How does a binder cover a patch of nonpolar side chains and exposed backbone when charges of both signs lie around it? A mostly helical site on a bacterial GCN5-related N-acetyltransferase poses this problem to an 84-residue minibinder, which faces it with four strands. All structures and outcomes here come from a predictive model rather than measurement, and real binding may differ.

Target sequence: MPVREAEVRDADEICALIEEHARYEGNDTLTLDRAEMTKHLFGPEPKAWVLIAEPPGSNTVAGMAFCSWNFSTWEGRPGIWLDDLYVRPEYRRHGLGNELLAALRSRTDGRVEWDMQEGNERAAAFYAQLGAQPVPGWVRYRWSPGS

Starting binder: MEREYRLKDSSGVFVLIYFSQKKQEVFYYAFYGDEAAELKVLDVPKDITDEEIIEKAKEMVKEFKKELGIKGEVKLKLLEYKER

In silico complex, binder last:
Amino acid sequence: MPVREAEVRDADEICALIEEHARYEGNDTLTLDRAEMTKHLFGPEPKAWVLIAEPPGSNTVAGMAFCSWNFSTWEGRPGIWLDDLYVRPEYRRHGLGNELLAALRSRTDGRVEWDMQEGNERAAAFYAQLGAQPVPGWVRYRWSPGS
Amino acid sequence: MEREYRLKDSSGVFVLIYFSQKKQEVFYYAFYGDEAAELKVLDVPKDITDEEIIEKAKEMVKEFKKELGIKGEVKLKLLEYKER
């Protein structure tokens, strides 16, 4: 199985993967607080959890799915919010994104949800092949931290 | 060989420790409320003992509590230990 749950030994690599993905999306300056991230993933009251993709026969981390639990009142059950799905470019075309998403689906009877940047047709095609559907009719509102 | 320790002191500071024998590194994390600190110790002996690791954790927690104004002696209780 190329997918496993993250452990504390993965904390630095998880931060690196997030920073790498942000760089590919145009944020070259993101530097995470590793102690704070470690607290939220592996501390006494975890707020998030991560799946790690490691190809068989490799000791290297190829990608991750960074997740939290959420809840749908209309379904009356918990589900999963996928905040970051990232596979390093040199490991793409090995099905690891599919493996990560399949692992998420297997961990809940509820829905698995994520955002995609508008206009990303390649990602939309990938998700559609996996049976995911865009959800129309909603707009996200946010109070930014400190506002 | 790798070891992971989860400990808590009597004041409620949670401590997470990770040791990699191959990399010869020990990473220490201390958490209290919204506060977090880390200490990374490199080039440790491959045969470093649990006692040496925990003694360093006590030093870190003492500094952490001092900076936060938390009084009390540091007494660490092991909650969980993993070795692989």
């Amino acid at each position: 199985m190329p997918v496993r749950e993250a452990e504390v030994r993965d904390a630095d690599e998880i931060c690196a993967l997030i920073e790498e993905h942000a760089r590919y999306e145009g944020n070259d300056t993101l530097t995470l607080d590793r102690a704070e991230m470690t607290k939220h993933l592996f501390g006494p009251e975890p707020k998030a959890w991560v799946l790690i993709a490691e190809p068989p026969g490799s000791n290297t981390v190829a990608g991750m799915a960074f997740c939290s639990w959420n809840f749908s009142t209309w379904e009356g059950r918990p589900g999963i919010w996928l905040d970051d799905l990232y596979v390093r470019p040199e490991y793409r075309r090995h099905g690891l994104g599919n493996e990560l998403l399949a692992a998420l689906r297997s961990r809940t009877d509820g829905r698995v949800e994520w955002d995609m940047q508008e206009g990303n047709e390649r990602a939309a095609a990938f998700y559609a092949q996996l049976g995911a559907q865009p959800v129309p009719g909603w707009v996200r509102y946010r109070w930014s931290p400190g506002s | 060989m790798e070891r992971e320790y989860r400990l808590k002191d009597s004041s409620g500071v949670f401590v997470l420790i990770y040791f990699s024998q191959k990399k010869q590194e020990v990473f220490y994390y201390a958490f209290y409320g919204d506060e977090a600190a880390e200490l990374k110790v490199l080039d440790v002996p491959k045969d470093i003992t649990d006692e040496e690791i925990i003694e360093k954790a006590k030093e870190m927690v003492k500094e952490f509590k001092k900076e936060l104004g938390i009084k009390g002696e540091v007494k660490l209780k092991l909650l969980e230990y993993k070795e692989r």

Each mutant alters the parent sequence, meaning the best binder so far, and only an improvement replaces that parent. Residues belong to the binder unless marked as the target's.

What happens with Ala36Val and Arg84Trp, where Ala36 rests on target Ala35 and Arg84 sits near the like-charged target Arg9? Predicted binding is about the same, so neither is kept. Val36 still meets target Ala35, Trp84 lies against target Arg9, and Lys82 gains a salt bridge to target Glu7. Phe31 loses target Thr38, so gains and losses may cancel.

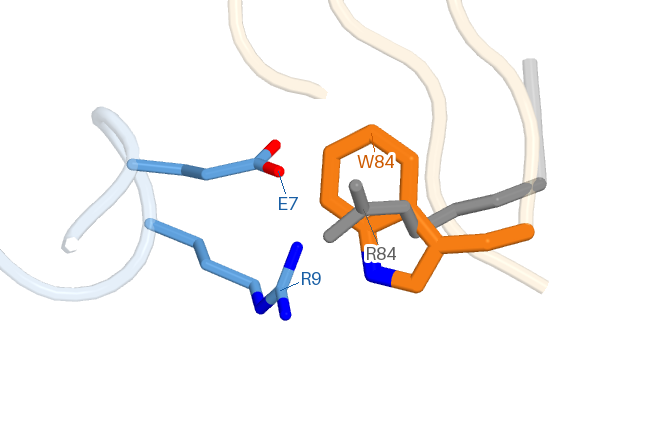
Arg84Trp beside target Glu7 and Arg9, with the old side chain gray, the new one orange and target residues blue. These views use one predicted model apiece and draw its polar contacts as dashes; a bond that most other predictions lack is treated as absent in the text.

Glu2, on the first strand, forms a salt bridge with target Arg9, so what does Glu2Asn do? It is predicted to weaken binding. Asn2 makes no lasting contact, probably because a shorter, neutral amide cannot replace the charge pairing.

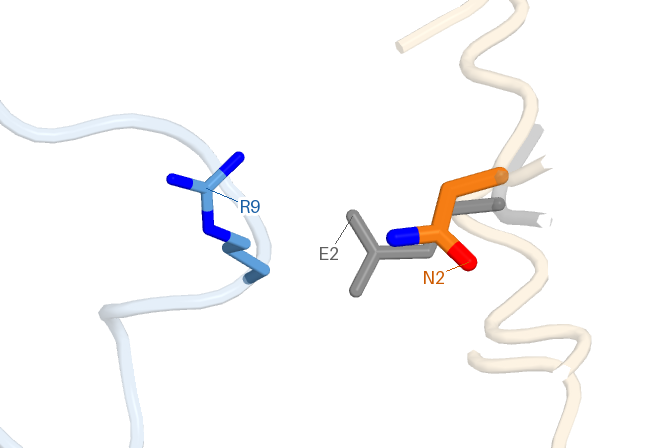
Glu2Asn with target Arg9.

How does Phe14Leu fare, given that this second-strand ring covers target Gly43 and Pro44? The mutant is a far poorer predicted binder, and the model cannot place it reliably. A flat ring may cover this target loop better than a branched side chain can.

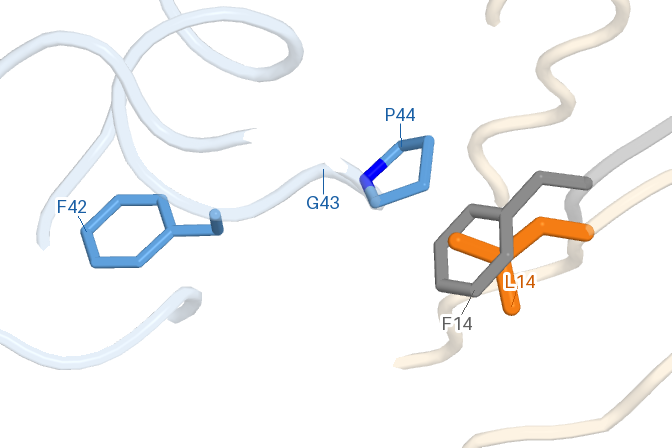
Phe14Leu with target Phe42, Gly43 and Pro44.

What about Phe27Asn, on the third strand, where the ring only grazes target Asp12? This is expected to help, and Asn27 enters the parent sequence. It has no stable target contact, so the contacts leave the gain unexplained, though a small polar group may sit more easily near a carboxylate.

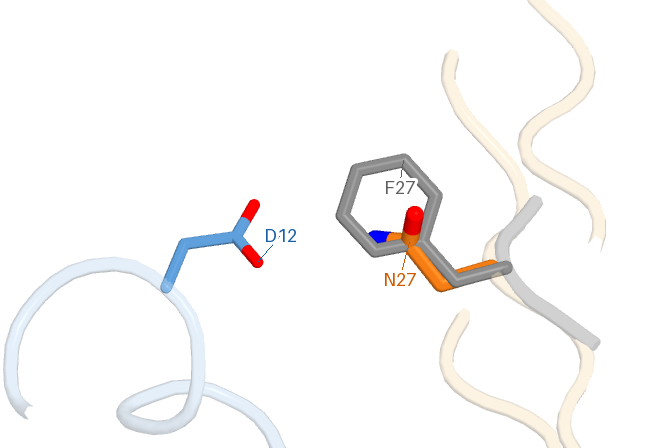
Phe27Asn with target Asp12.

Loop residue Gly33 brushes target Lys39, while Arg84 now pairs with target Glu7 near target Arg9. What follows from Gly33Arg and Arg84Lys? Together they are predicted to weaken binding greatly, leaving no dependable arrangement. Arginine might strain the loop or repel target Lys39, but the two mutations cannot be separated.

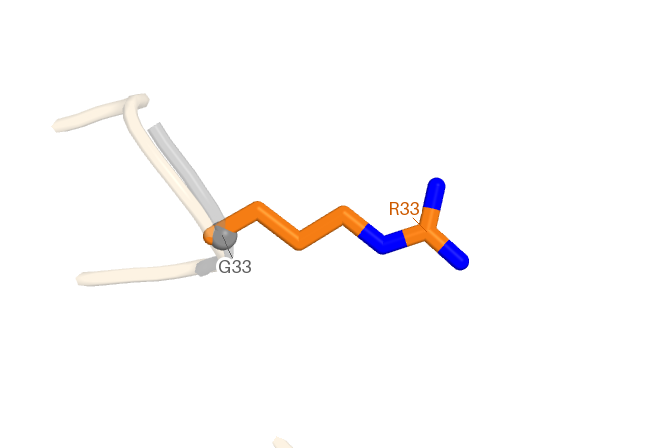
Gly33Arg, overlaid on the parent's pose.

Glu4, on the first strand, touches target Val8 and lies near the similarly negative target Glu7. What does Glu4Lys bring? It is expected to hurt badly, and the binder's placement becomes uncertain. Simple charge pairing suggests the opposite, but lysine may be unwelcome so near target Arg9.

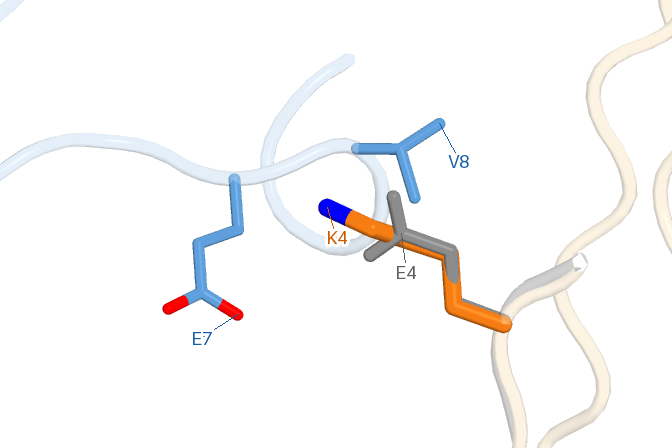
Glu4Lys, overlaid on the parent's pose, with target Glu7 and Val8.

Arg6 donates a hydrogen bond to the backbone of target Phe42, and Glu38 leans on target Ala35. How do Arg6Trp and Glu38Asp compare? They leave predicted binding essentially unchanged and are not retained. Trp6 spreads over target Phe42, Gly43 and Pro44, while Asp38 keeps target Ala35. Tyr29 also reaches target Val8, and Phe31 target Pro44. The added packing may offset the lost hydrogen bond.

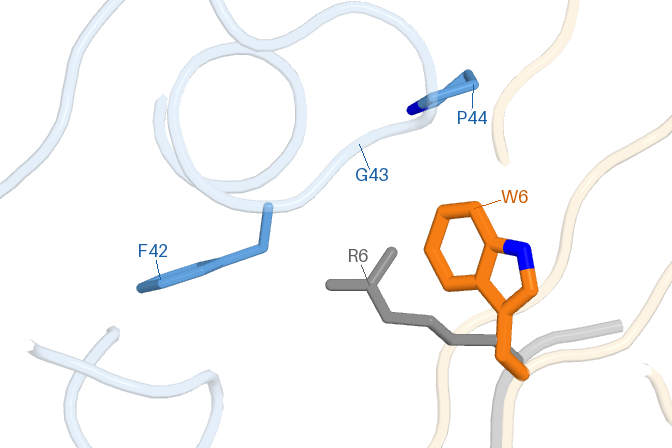
Arg6Trp with target Phe42, Gly43 and Pro44.

Leu16, on the second strand, nestles against target Val8 and Phe42, and Lys40 forms a salt bridge with target Asp12 near target Arg34. What comes of Leu16Ser with Lys40Gly? The result is a much poorer predicted binder with no settled position. Lost nonpolar contact, lost charge pairing and a flexible glycine in the fourth strand could each contribute.

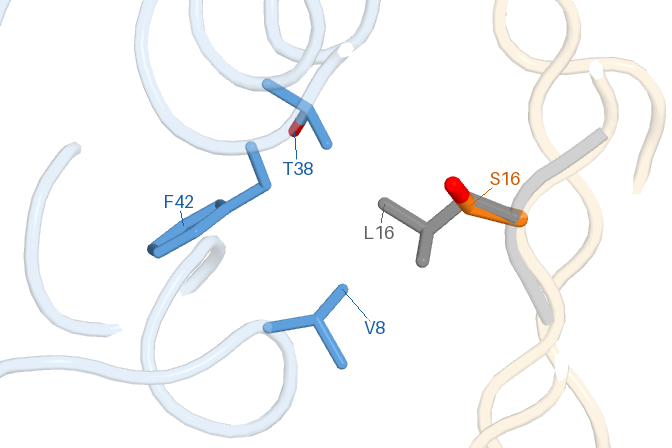
Leu16Ser from the double mutant, overlaid on the parent's pose, with target Val8, Thr38 and Phe42.

And Leu16Ser alone, at that same contact with target Val8 and Phe42? It too is predicted to weaken binding sharply, again without a reliable complex. This mutation is therefore sufficient for a large loss, probably because small, polar serine leaves the nonpolar patch uncovered.

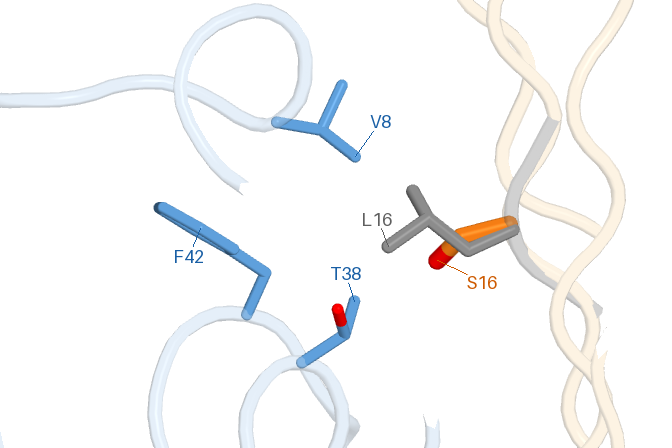
Leu16Ser, overlaid on the parent's pose, with target Val8, Thr38 and Phe42.

In the current parent sequence, Glu2 only skims target Arg9, so what does Glu2Leu change? It is expected to hurt greatly, even though Leu2 lies against that arginine. Both asparagine and leucine remove a negative charge here, suggesting that the attraction matters even without a close salt bridge.

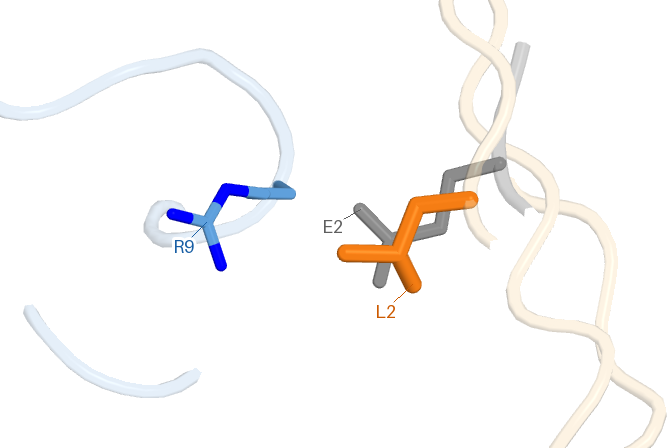
Glu2Leu with target Arg9.

On the fourth strand, Ala36 meets target Ala35 and Ala37 just reaches it. How do Ala36Phe and Ala37His fare? They give a far poorer predicted binder, which the model cannot seat with confidence. Two rings may crowd this close approach, although either could be responsible.

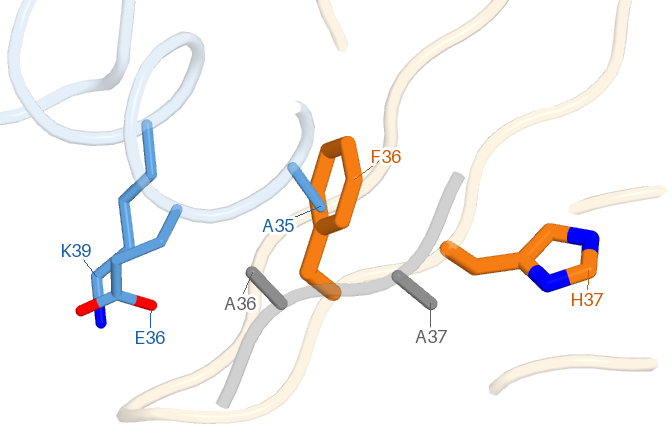
Ala36Phe and Ala37His with target Ala35, Glu36 and Lys39.

Leu16 contacts target Val8 and Phe42, while loop residue Asp34 has a backbone hydrogen bond with target Lys39. What do Leu16His and Asp34Gln do? The pair is predicted to weaken binding severely, and no trustworthy arrangement emerges. Polar histidine plausibly suits the patch poorly, as serine does, but Gln34 may share the blame.

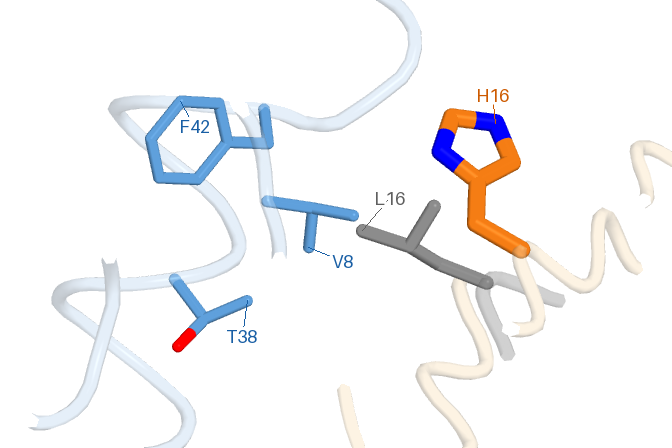
Leu16His with target Val8, Thr38 and Phe42.

What of Glu4Val with Met60Phe, when Glu4 touches target Val8 near target Glu7, and the helical Met60 has no consistent target contact? This mutant is a better predicted binder and becomes the parent sequence. Val4 keeps the contact with target Val8, while Phe60 gains none. Valine probably relieves repulsion without introducing lysine's positive charge, though Phe60 could contribute through the binder's fold.

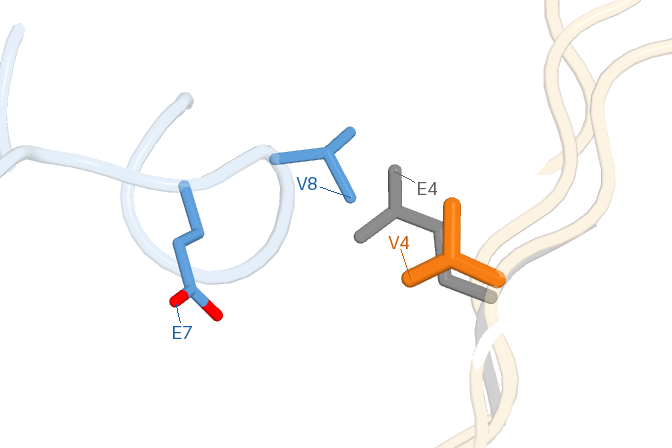
Glu4Val with target Glu7 and Val8.

How does Leu16Phe fare in leucine's place against target Val8 and Phe42? It is expected to hurt severely, with no clear docking position. Phenylalanine is nonpolar too, so size and shape appear to matter here alongside polarity.

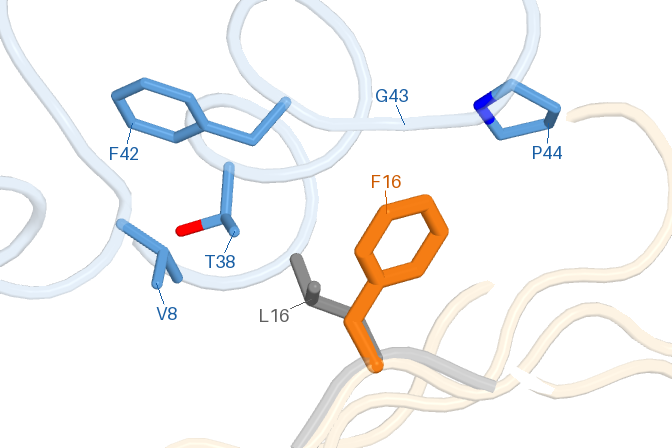
Leu16Phe, overlaid on the parent's pose, with target Val8, Thr38, Phe42, Gly43 and Pro44.

Glu25, on the third strand, has no regular target partner, and Arg84 pairs with target Glu7 close to target Arg9. What happens when Glu25Arg and Arg84Asp reverse both charges? They are predicted to strengthen binding, and both are kept. Arg25 lightly touches target Asp12, Asp84 holds no lasting contact, and Ala37 settles onto target Ala35 as Ala36 leaves it. Asp34 loses its hydrogen bond to target Lys39, and Lys40 its salt bridge to target Asp12. These contacts hardly explain the gain, which may reflect better charge matching at longer range from either mutation.

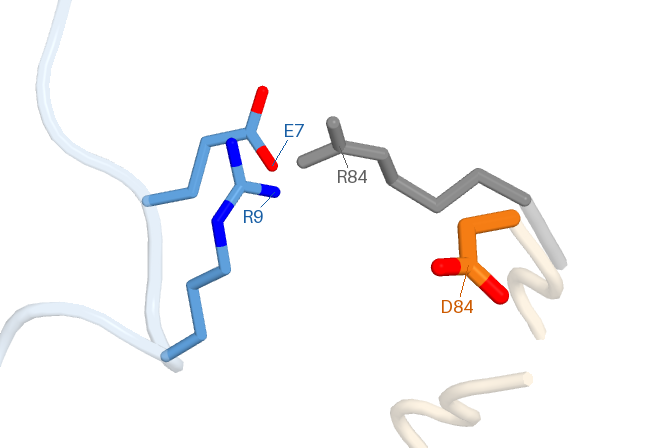
Arg84Asp with target Glu7 and Arg9.

Val4 now rests on target Val8, and Phe14 on target Pro44. What results from Val4Ile with Phe14Leu? The mutant is a poorer predicted binder and is set aside. Ile4 reaches target Val8 and Arg9, and Leu14 meets target Gly43 and Pro44. Hydrogen bonds link Asn27 to target Asp12 and Asp34 to target Lys39, while Tyr29 replaces Tyr18 on target Val8. Given the effect of Phe14Leu alone, the missing ring is the likelier cause, and the new contacts apparently do not compensate.

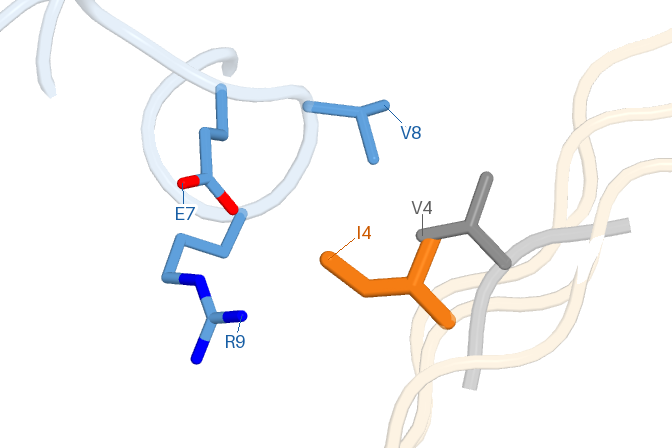
Val4Ile with target Glu7, Val8 and Arg9.

The best design carries Glu4Val, Glu25Arg, Phe27Asn, Met60Phe and Arg84Asp. It is a far better predicted binder than the start, with a confidently modelled interface.

Final binder: MERVYRLKDSSGVFVLIYFSQKKQRVNYYAFYGDEAAELKVLDVPKDITDEEIIEKAKEFVKEFKKELGIKGEVKLKLLEYKED

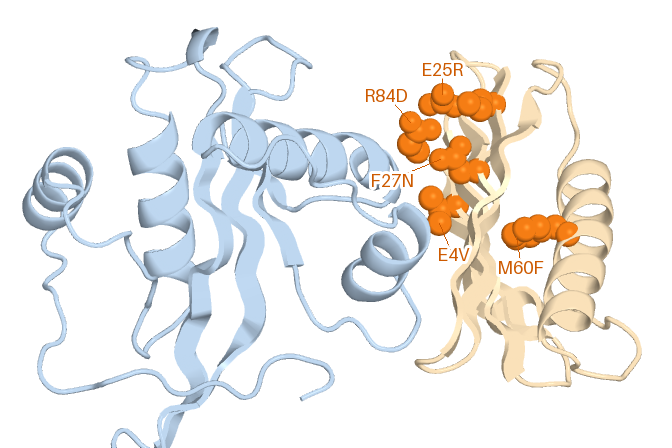
The final complex, with the target pale blue, the binder pale orange and side chains that differ from the start as orange spheres.

For this target, the predictions favor a closely fitted nonpolar center: Leu16, Val4 and Tyr18 around target Val8, and an aromatic Phe14 on target Pro44. Tyr29 and Phe31, never varied, extend the surface over target Thr38. Arg6 hydrogen-bonds to the backbone of target Phe42, although tryptophan seems tolerated there. Small residues appear to suit the close approach to the target helix, where Gly33 makes a backbone hydrogen bond with target Lys39 and Ala37 joins Leu39 on target Ala35.

At the rim, the predictions favor an acidic Glu2 near target Arg9, asparagine over phenylalanine at position 27, and Arg25 together with Asp84. They disfavor polar or aromatic replacements for Leu16, leucine at 14 and lysine at 4. On the weaker evidence of paired mutations, they also argue against bulky side chains at 33, 36 and 37.